Target, a response regulator from Bacteroidota (possibly one domain of it): MKPQIIKEFSILLVEDDSVANYLATHKLNHLGIENVSCVENGLDALTYIENNTCPDIIFLDINMPIMDGFEFLAEKEANNMCPDSKVVIVTSSLRPCDREKSNEFTSVVDFLEKPLSYPKIEDILLKISLNRVA
Binder, a 91-residue miniprotein, as it stood at the outset: SNPMADFLRDLEEARDFLLKNPDEAEKARKLAKKAVDSVEAKMGPEDPNVKMIVRVFDTGRAELASEGLSPFEQVLLLIEQLIGYAEQVLQ

Predicted structure:
Amino acid sequence: MKPQIIKEFSILLVEDDSVANYLATHKLNHLGIENVSCVENGLDALTYIENNTCPDIIFLDINMPIMDGFEFLAEKEANNMCPDSKVVIVTSSLRPCDREKSNEFTSVVDFLEKPLSYPKIEDILLKISLNRVA
Amino acid sequence: SNPMADFLRDLEEARDFLLKNPDEAEKARKLAKKAVDSVEAKMGPEDPNVKMIVRVFDTGRAELASEGLSPFEQVLLLIEQLIGYAEQVLQ
């Protein structure tokens, strides 16, 4: 029996590039996940999680205007917002200091390099699905 | 005379060609590129939807090429990404 991705996941993409958001959403939809929302900076992400049902998974870019990804995480954790949401950081470069800083946040379950390719999306969604089923 | 509807139709024709001719993915990609060029010419390069379409074509193609997919899968998924955007605009 093969492990399966939970198709009912609600996903928030926090990414300032609208093309990247569109392509990632389309890939998620192709994998059968329809509950996908996008915001383009950390402040809009805070507003989203304050005013909506908590997403199951947040894909979070670090480098964004207005409020970067680490600033978003600091506010989210300081205010105990959506504590059960799993955060996957997605970045254009794998700097060791960013990986070390990401480990300071208990919600962060992985740290990935862009782009969100089909194999990366499948792998992380399976990982999270397996943890959820237990 | 709706350029976005013409674009969608051209893309659906490119997809139909690819499905009937899976060995000819490069021809299907060229048909999709021709559709992108045509909608750009009709609506102008500064139109926000045209800018998005051009970036979806270029960025989507580059990402799909890096994922270990067959040429058929790369072009089919690229065409479907473009169709999805055109449908979103036409809603």

Response regulators are the receiving partners in bacterial two-component signalling. The site considered here was built mainly from one target helix, which offered V19, Y22, L23, H26, K27 and H30, with D17 in the loop just before it. Beside these lay P115 and S117, in a loop, and Y118 and P119, in a short helical stretch. It was thus a mixed surface: greasy and aromatic patches, an acidic residue at one end and a lysine further along. The binder met it with its helices 3 and 4 and the loop after helix 3. Structures and effects alike were computed, each effect by comparing modelled interfaces, and nothing was measured.

The first round made one substitution, E to M at position 67. As a result, predicted affinity toward the target was markedly lost, and the starting design remained the baseline. Binder residue E67, in the loop after helix 3, had formed a salt bridge with target K27, hydrogen-bonded to the backbone of Y118, and packed against S117, Y118 and P119. M67 kept only the packing on Y118 and P119. The likely reason is that methionine, being uncharged, could not pair with the lysine.

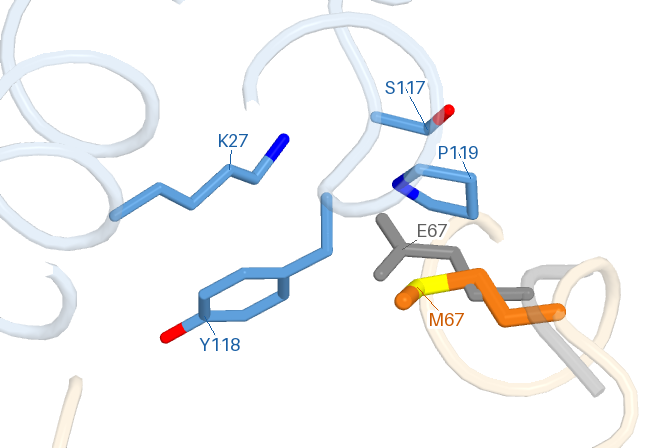
Binder position 67 with E to M, the old side chain in gray and the new one in orange, near target residues K27, S117, Y118 and P119 in blue. Dashes in these pictures mark polar contacts in a single prediction; the description keeps to bonds found in a majority of the models.

The second round paired M to F at position 52, in helix 3, with Y to F at position 85, in helix 4. Once both were introduced, the binder became, by prediction, a tighter binder, and the pair was carried forward as the new baseline. M52 had packed on target V19 and Y22; F52 touched these and S18 as well. F85 kept what Y85 had, a hydrogen bond from its backbone to Y22 and packing on the same residue. The broader contact of F52 may have helped, but the two changes were not separated.

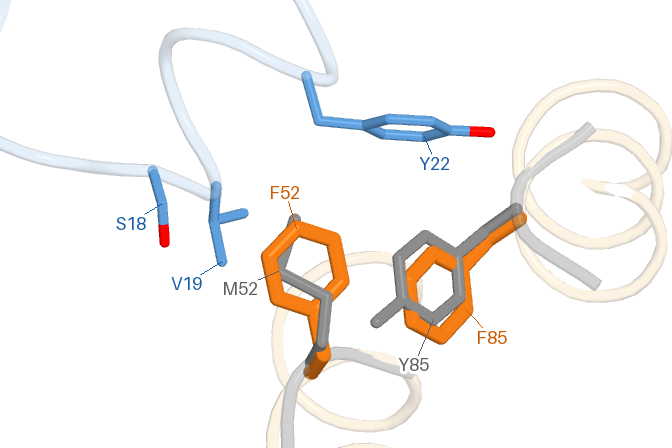
M to F at position 52 and Y to F at position 85, beside target residues S18, V19 and Y22.

Next came F to Y at position 52. As far as binding the target goes, this substitution was predicted to be strongly detrimental, and F52 stayed in the baseline. Y52 still packed on target S18, V19 and Y22, and even added a hydrogen bond to the backbone of S18. On contacts alone it should have done no worse, so they leave the loss unexplained.

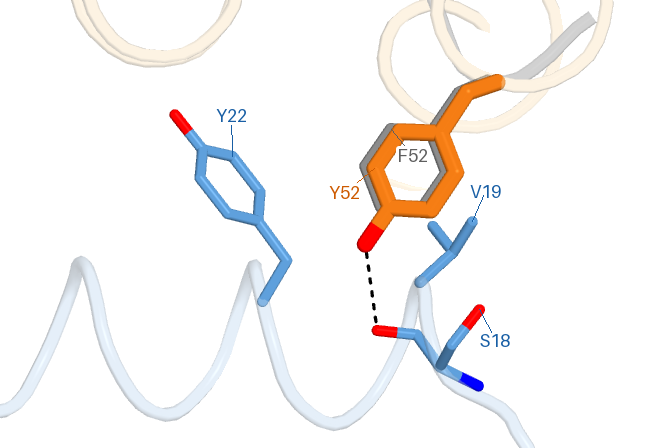
F to Y at position 52, with target residues S18, V19 and Y22.

The fourth round returned to the loop with E to L at position 67. Carrying it, the binder formed a predicted interaction with the target far weaker than that of the baseline, which was kept. E67 still held its salt bridge to target K27 and its hydrogen bond to the backbone of Y118, and packed on S117 and Y118. The variant's pose was too uncertain for its contacts to be read, but leucine has no charge to offer the lysine, which probably counted against it.

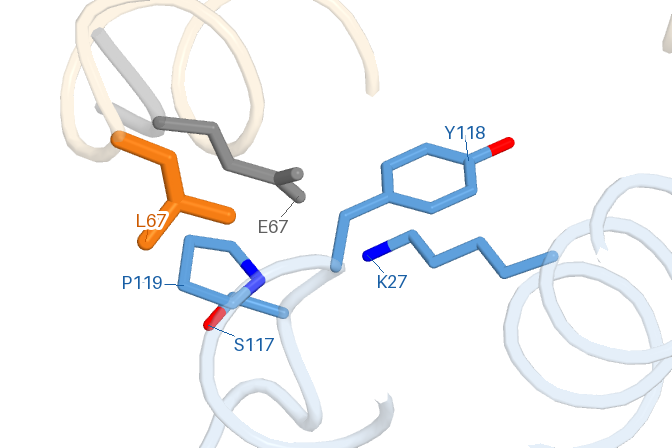
E to L at position 67, laid onto the earlier design's pose, with target residues K27, S117, Y118 and P119.

The fifth round tried E to F at position 67. Against the baseline, the prediction was much weaker, and E67 was retained. Phenylalanine brings an aromatic ring where glutamate had bridged to target K27 and bonded to the backbone of Y118. No reliable placement emerged for F67, though the absence of a negative charge is again a plausible cause.

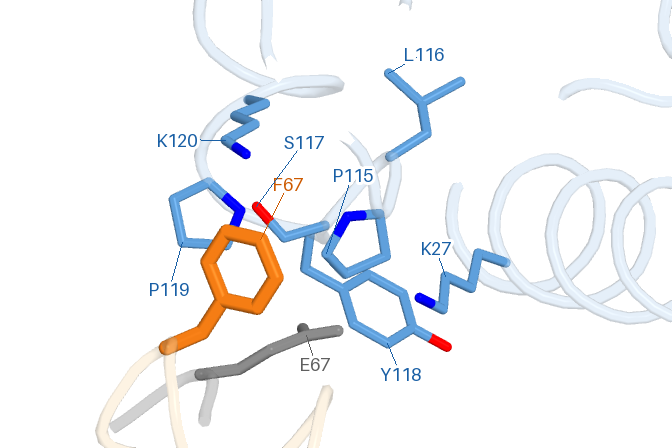
E to F at position 67, laid onto the earlier design's pose, with target residues K27, P115, L116, S117, Y118, P119 and K120.

The sixth round combined Q to R at position 81 with F to Y at position 85, both in helix 4. As a result of the pair, predicted affinity toward the target was heavily lost, and neither was adopted. Q81 had hydrogen-bonded to target Y22 through its backbone while packing on L23 and H26; F85 had bonded to Y22 in the same way and packed on it. With the modelled complex unsettled, the fault cannot be assigned to either change. A charged arginine beside L23 is one possible burden.

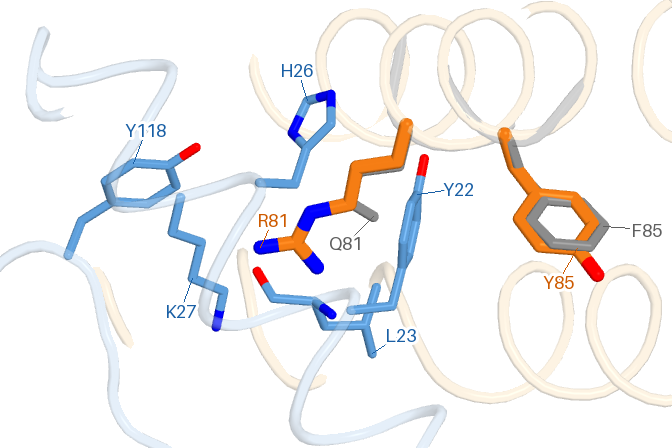
Q to R at position 81 and F to Y at position 85, laid onto the earlier design's pose, with target residues Y22, L23, H26, K27 and Y118.

The seventh round joined F to I at position 52 and E to P at position 63, both in helix 3. Once they were introduced, the binder became, by prediction, a much weaker binder, and the baseline stood. F52 had covered target S18, V19 and Y22, while E63 had paired with K27 and packed on P115. No dependable pose remained to compare. Proline tends to disrupt helices and carries no charge for K27, so it may well have contributed, but the share of each change is unknown.

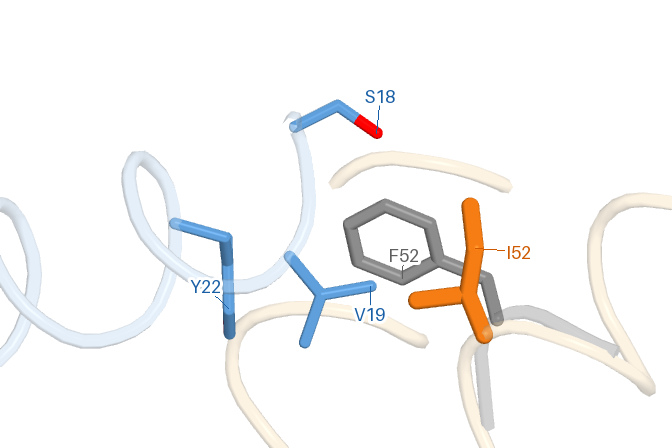
F to I at position 52, laid onto the earlier design's pose, with target residues S18, V19 and Y22.

The eighth round put R to Q at position 55, in helix 3, together with E to V at position 80, in helix 4. As far as binding the target goes, the combination was predicted to be strongly detrimental, and it was dropped. R55 had made a salt bridge with target D17 and packed on V19; E80 had hydrogen-bonded to H26 through its backbone. Glutamine cannot supply the positive charge that D17 had faced, a likely cost, though the effect of valine was not isolated.

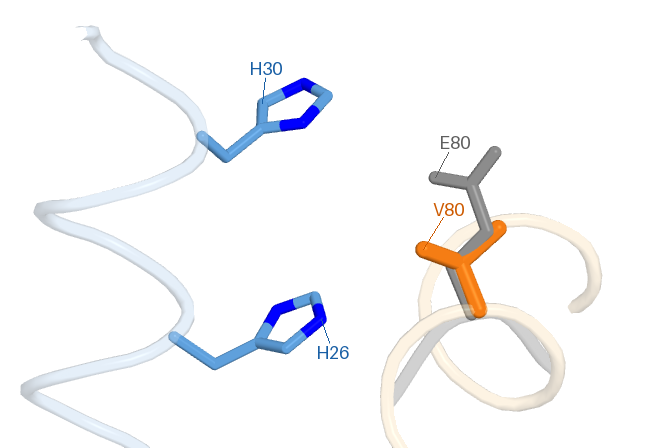
E to V at position 80, laid onto the earlier design's pose, with target residues H26 and H30.

The ninth round changed position 80 alone, E to H. Carrying it, the binder formed a predicted interaction with the target far weaker than that of the baseline, so E80 was kept. The only contact recorded for E80 was its backbone hydrogen bond to target H26, which does not depend directly on the side chain. The contacts therefore do not show why histidine fared so badly.

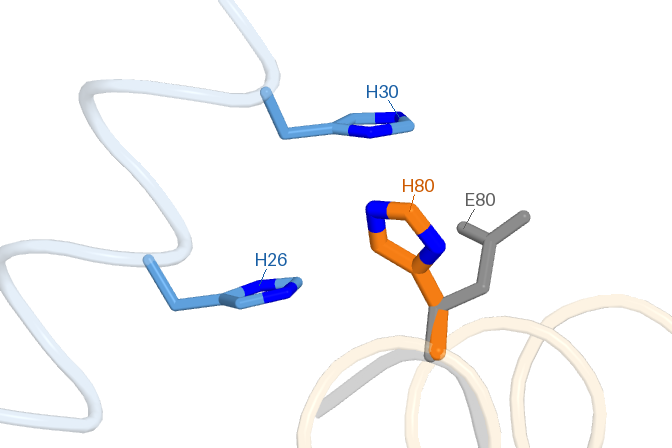
E to H at position 80, laid onto the earlier design's pose, with target residues H26 and H30.

The tenth round coupled G to L at position 60, in helix 3, with E to Q at position 80. Against the baseline, the prediction was much weaker, and both original residues remained. G60 had only grazed target L23, and E80 had its backbone bond to H26. Leucine is far larger than glycine and may have crowded the interface, but with two changes and no trustworthy pose, that stays a guess.

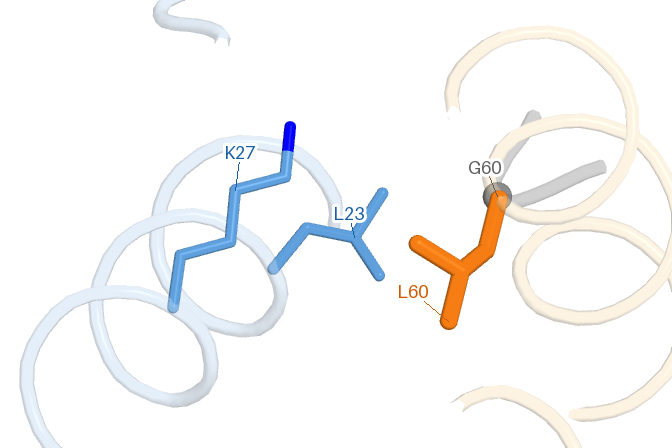
G to L at position 60, with target residues L23 and K27.

The eleventh round tested L to D at position 77, in helix 4. As a result, predicted affinity toward the target was gained, and D77 entered the baseline. L77 had packed on target H30 and Y118. D77 gave up H30, kept its packing on Y118 and formed hydrogen bonds with H26 and Y118, while the backbone bond from E80 to H26 disappeared. Histidine and tyrosine both have polar groups, which probably suited aspartate better than leucine.

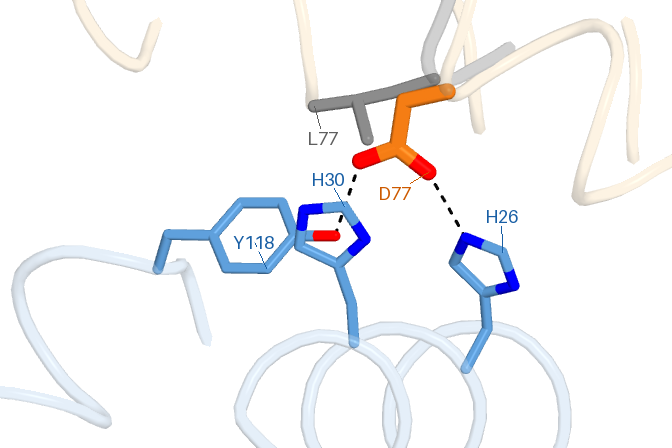
L to D at position 77, with target residues H26, H30 and Y118.

The twelfth round brought E to F at position 67 together with Q to I at position 88, in helix 4. Once they were introduced, the binder became, by prediction, a much weaker binder, and the baseline was unchanged. F67 packed on target S117 and P119 but lost the salt bridge to K27 and both the packing on Y118 and the hydrogen bond to its backbone. Residue 88 made the same glancing contact with Y22 before and after. The lost charge pairing is the likelier explanation, though isoleucine was not tested alone.

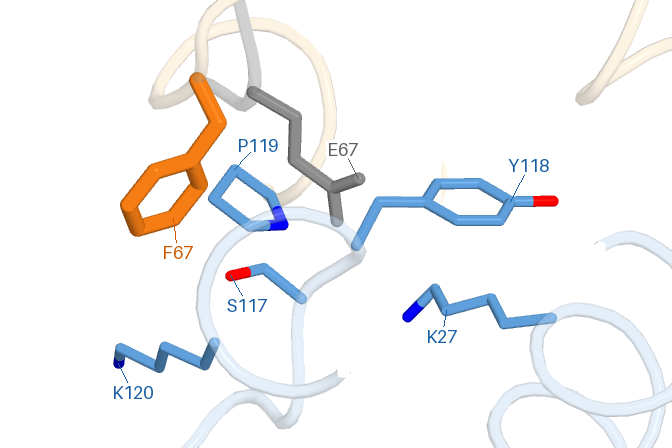
E to F at position 67, with target residues K27, S117, Y118, P119 and K120.

The thirteenth round made E to D at position 46, in a loop. As far as binding the target goes, this substitution was predicted to be neutral, and E46 was left in place. Neither side chain had a steady contact with the target, and both are acidic, so little change would be expected.

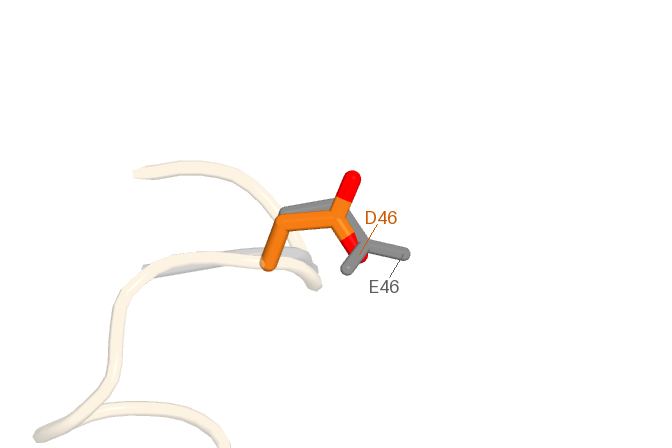
E to D at position 46, where no target residue lies close enough to be drawn.

The fourteenth round paired F to W at position 52 with F to L at position 85. Carrying both, the binder formed a predicted interaction with the target far weaker than that of the baseline, which persisted. W52 packed on target S18 and Y22 but no longer on V19. L85 kept the backbone hydrogen bond to Y22 but lost the packing on it. Tryptophan's larger size may have fitted poorly, and leucine has no aromatic ring to set against Y22; which mattered more is unresolved.

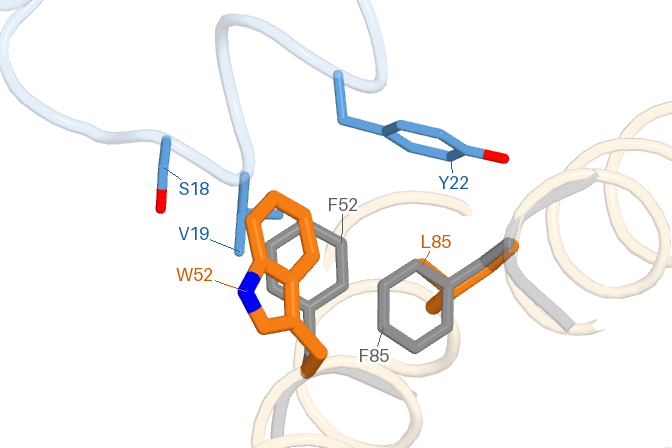
F to W at position 52 and F to L at position 85, with target residues S18, V19 and Y22.

The fifteenth round was F to V at position 52. Against the baseline, the prediction was much weaker, and F52 was kept. Where phenylalanine had packed on target S18, V19 and Y22, valine held no steady contact. Its smaller side chain was probably too short to cover them.

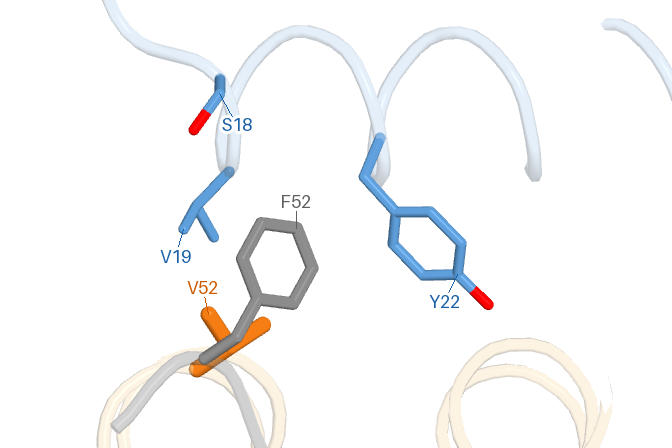
F to V at position 52, with target residues S18, V19 and Y22.

The sixteenth round was L to V at position 64, in helix 3. As a result, predicted affinity toward the target was markedly lost, and L64 stayed. Leucine had packed on target Y118; valine, one carbon smaller, had no lasting contact there. The shorter reach is a reasonable explanation.

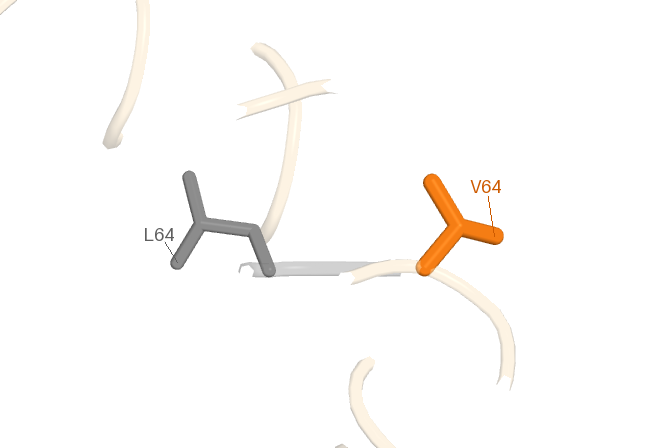
L to V at position 64, with the old binder laid onto the new pose and no target residue close enough to be drawn.

The seventeenth round was G to Y at position 60. Once it was introduced, the binder became, by prediction, a much weaker binder, and glycine was retained. Y60 packed on target L23 and K27, where G60 had merely brushed L23. More contact did not mean a better interface here; the bulk of tyrosine may have cost more than it returned.

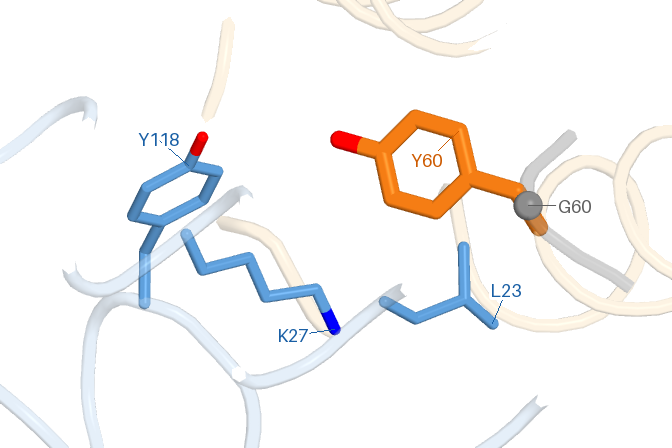
G to Y at position 60, with target residues L23, K27 and Y118.

The eighteenth round was F to E at position 52. As far as binding the target goes, it was predicted to be strongly detrimental, and the baseline held. F52 had packed on target S18, V19 and Y22. The variant gave no firm pose, but a negative charge is a poor match for the greasy surface of V19, which probably explains the loss.

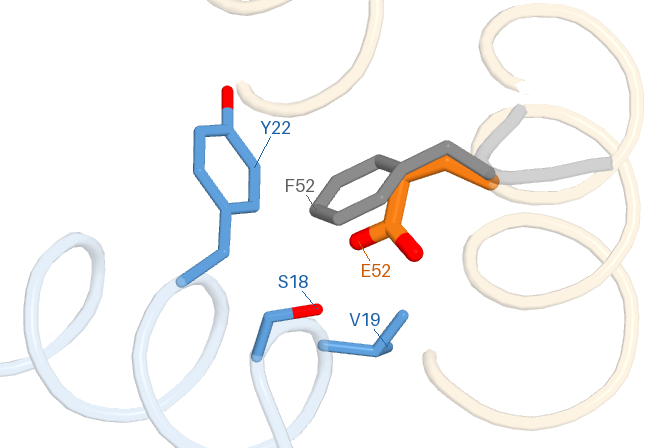
F to E at position 52, laid onto the earlier design's pose, with target residues S18, V19 and Y22.

The nineteenth round was Q to M at position 81. Carrying it, the binder formed a predicted interaction with the target stronger than that of the baseline, and M81 was adopted. The backbone hydrogen bond to target Y22 survived the change. Q81 had packed on H26 alone, whereas M81 packed on both L23 and H26. Methionine's nonpolar side chain probably suits L23 better than glutamine's polar one.

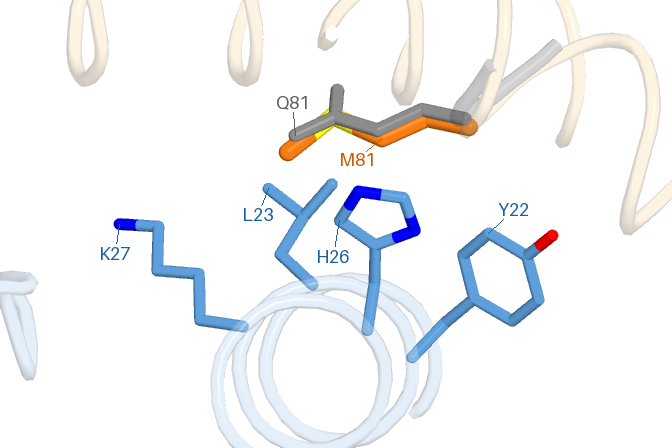
Q to M at position 81, with target residues Y22, L23, H26 and K27.

That last baseline was the best design overall, predicted to bind far better than the starting one. It carried four substitutions: M to F at position 52, L to D at position 77, Q to M at position 81 and Y to F at position 85.
Best design: SNPMADFLRDLEEARDFLLKNPDEAEKARKLAKKAVDSVEAKMGPEDPNVKFIVRVFDTGRAELASEGLSPFEQVLDLIEMLIGFAEQVLQ

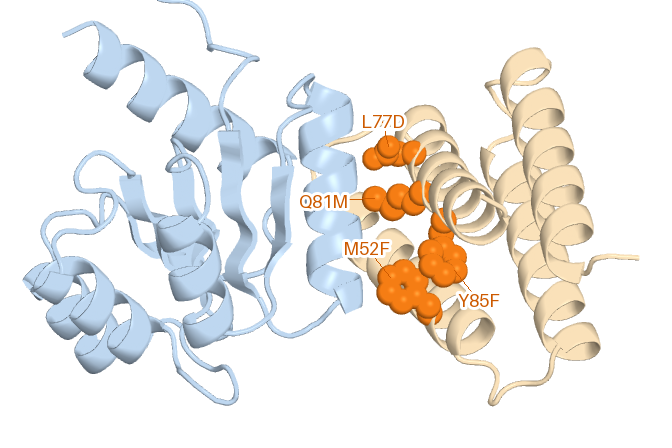
The whole final complex, with the target in pale blue, the binder in pale orange and the side chains that differ from the start shown as orange spheres.

What this target wants, so far as the predictions can say, is a binder that matches its greasy and charged patches separately. Against S18, V19 and Y22, they favor phenylalanine at position 52: tyrosine, valine and glutamate each lost alone, while isoleucine and tryptophan lost only in company. At position 67 they favor glutamate, facing K27 and the backbone of Y118; methionine, leucine and phenylalanine all fell well short. Leucine at position 64 is favored over the smaller valine against Y118.

On helix 4, the predictions favor aspartate at position 77, near H26 and Y118, and methionine at position 81, over L23 and H26. Phenylalanine at position 85 suits Y22 in the best model, but its own worth was never isolated. R55 facing D17 and E63 facing K27 look sensible as charge pairs, though their replacements were tried only alongside other changes.

The predictions also advise against filling position 60 with tyrosine, and perhaps with leucine, and against histidine at position 80, for reasons the contacts do not reveal. Position 46 appears to tolerate aspartate. The broader lesson is that added contacts are not enough: tyrosine at positions 52 and 60 gained some and still lost ground. Whether any of these designs truly binds remains to be tested.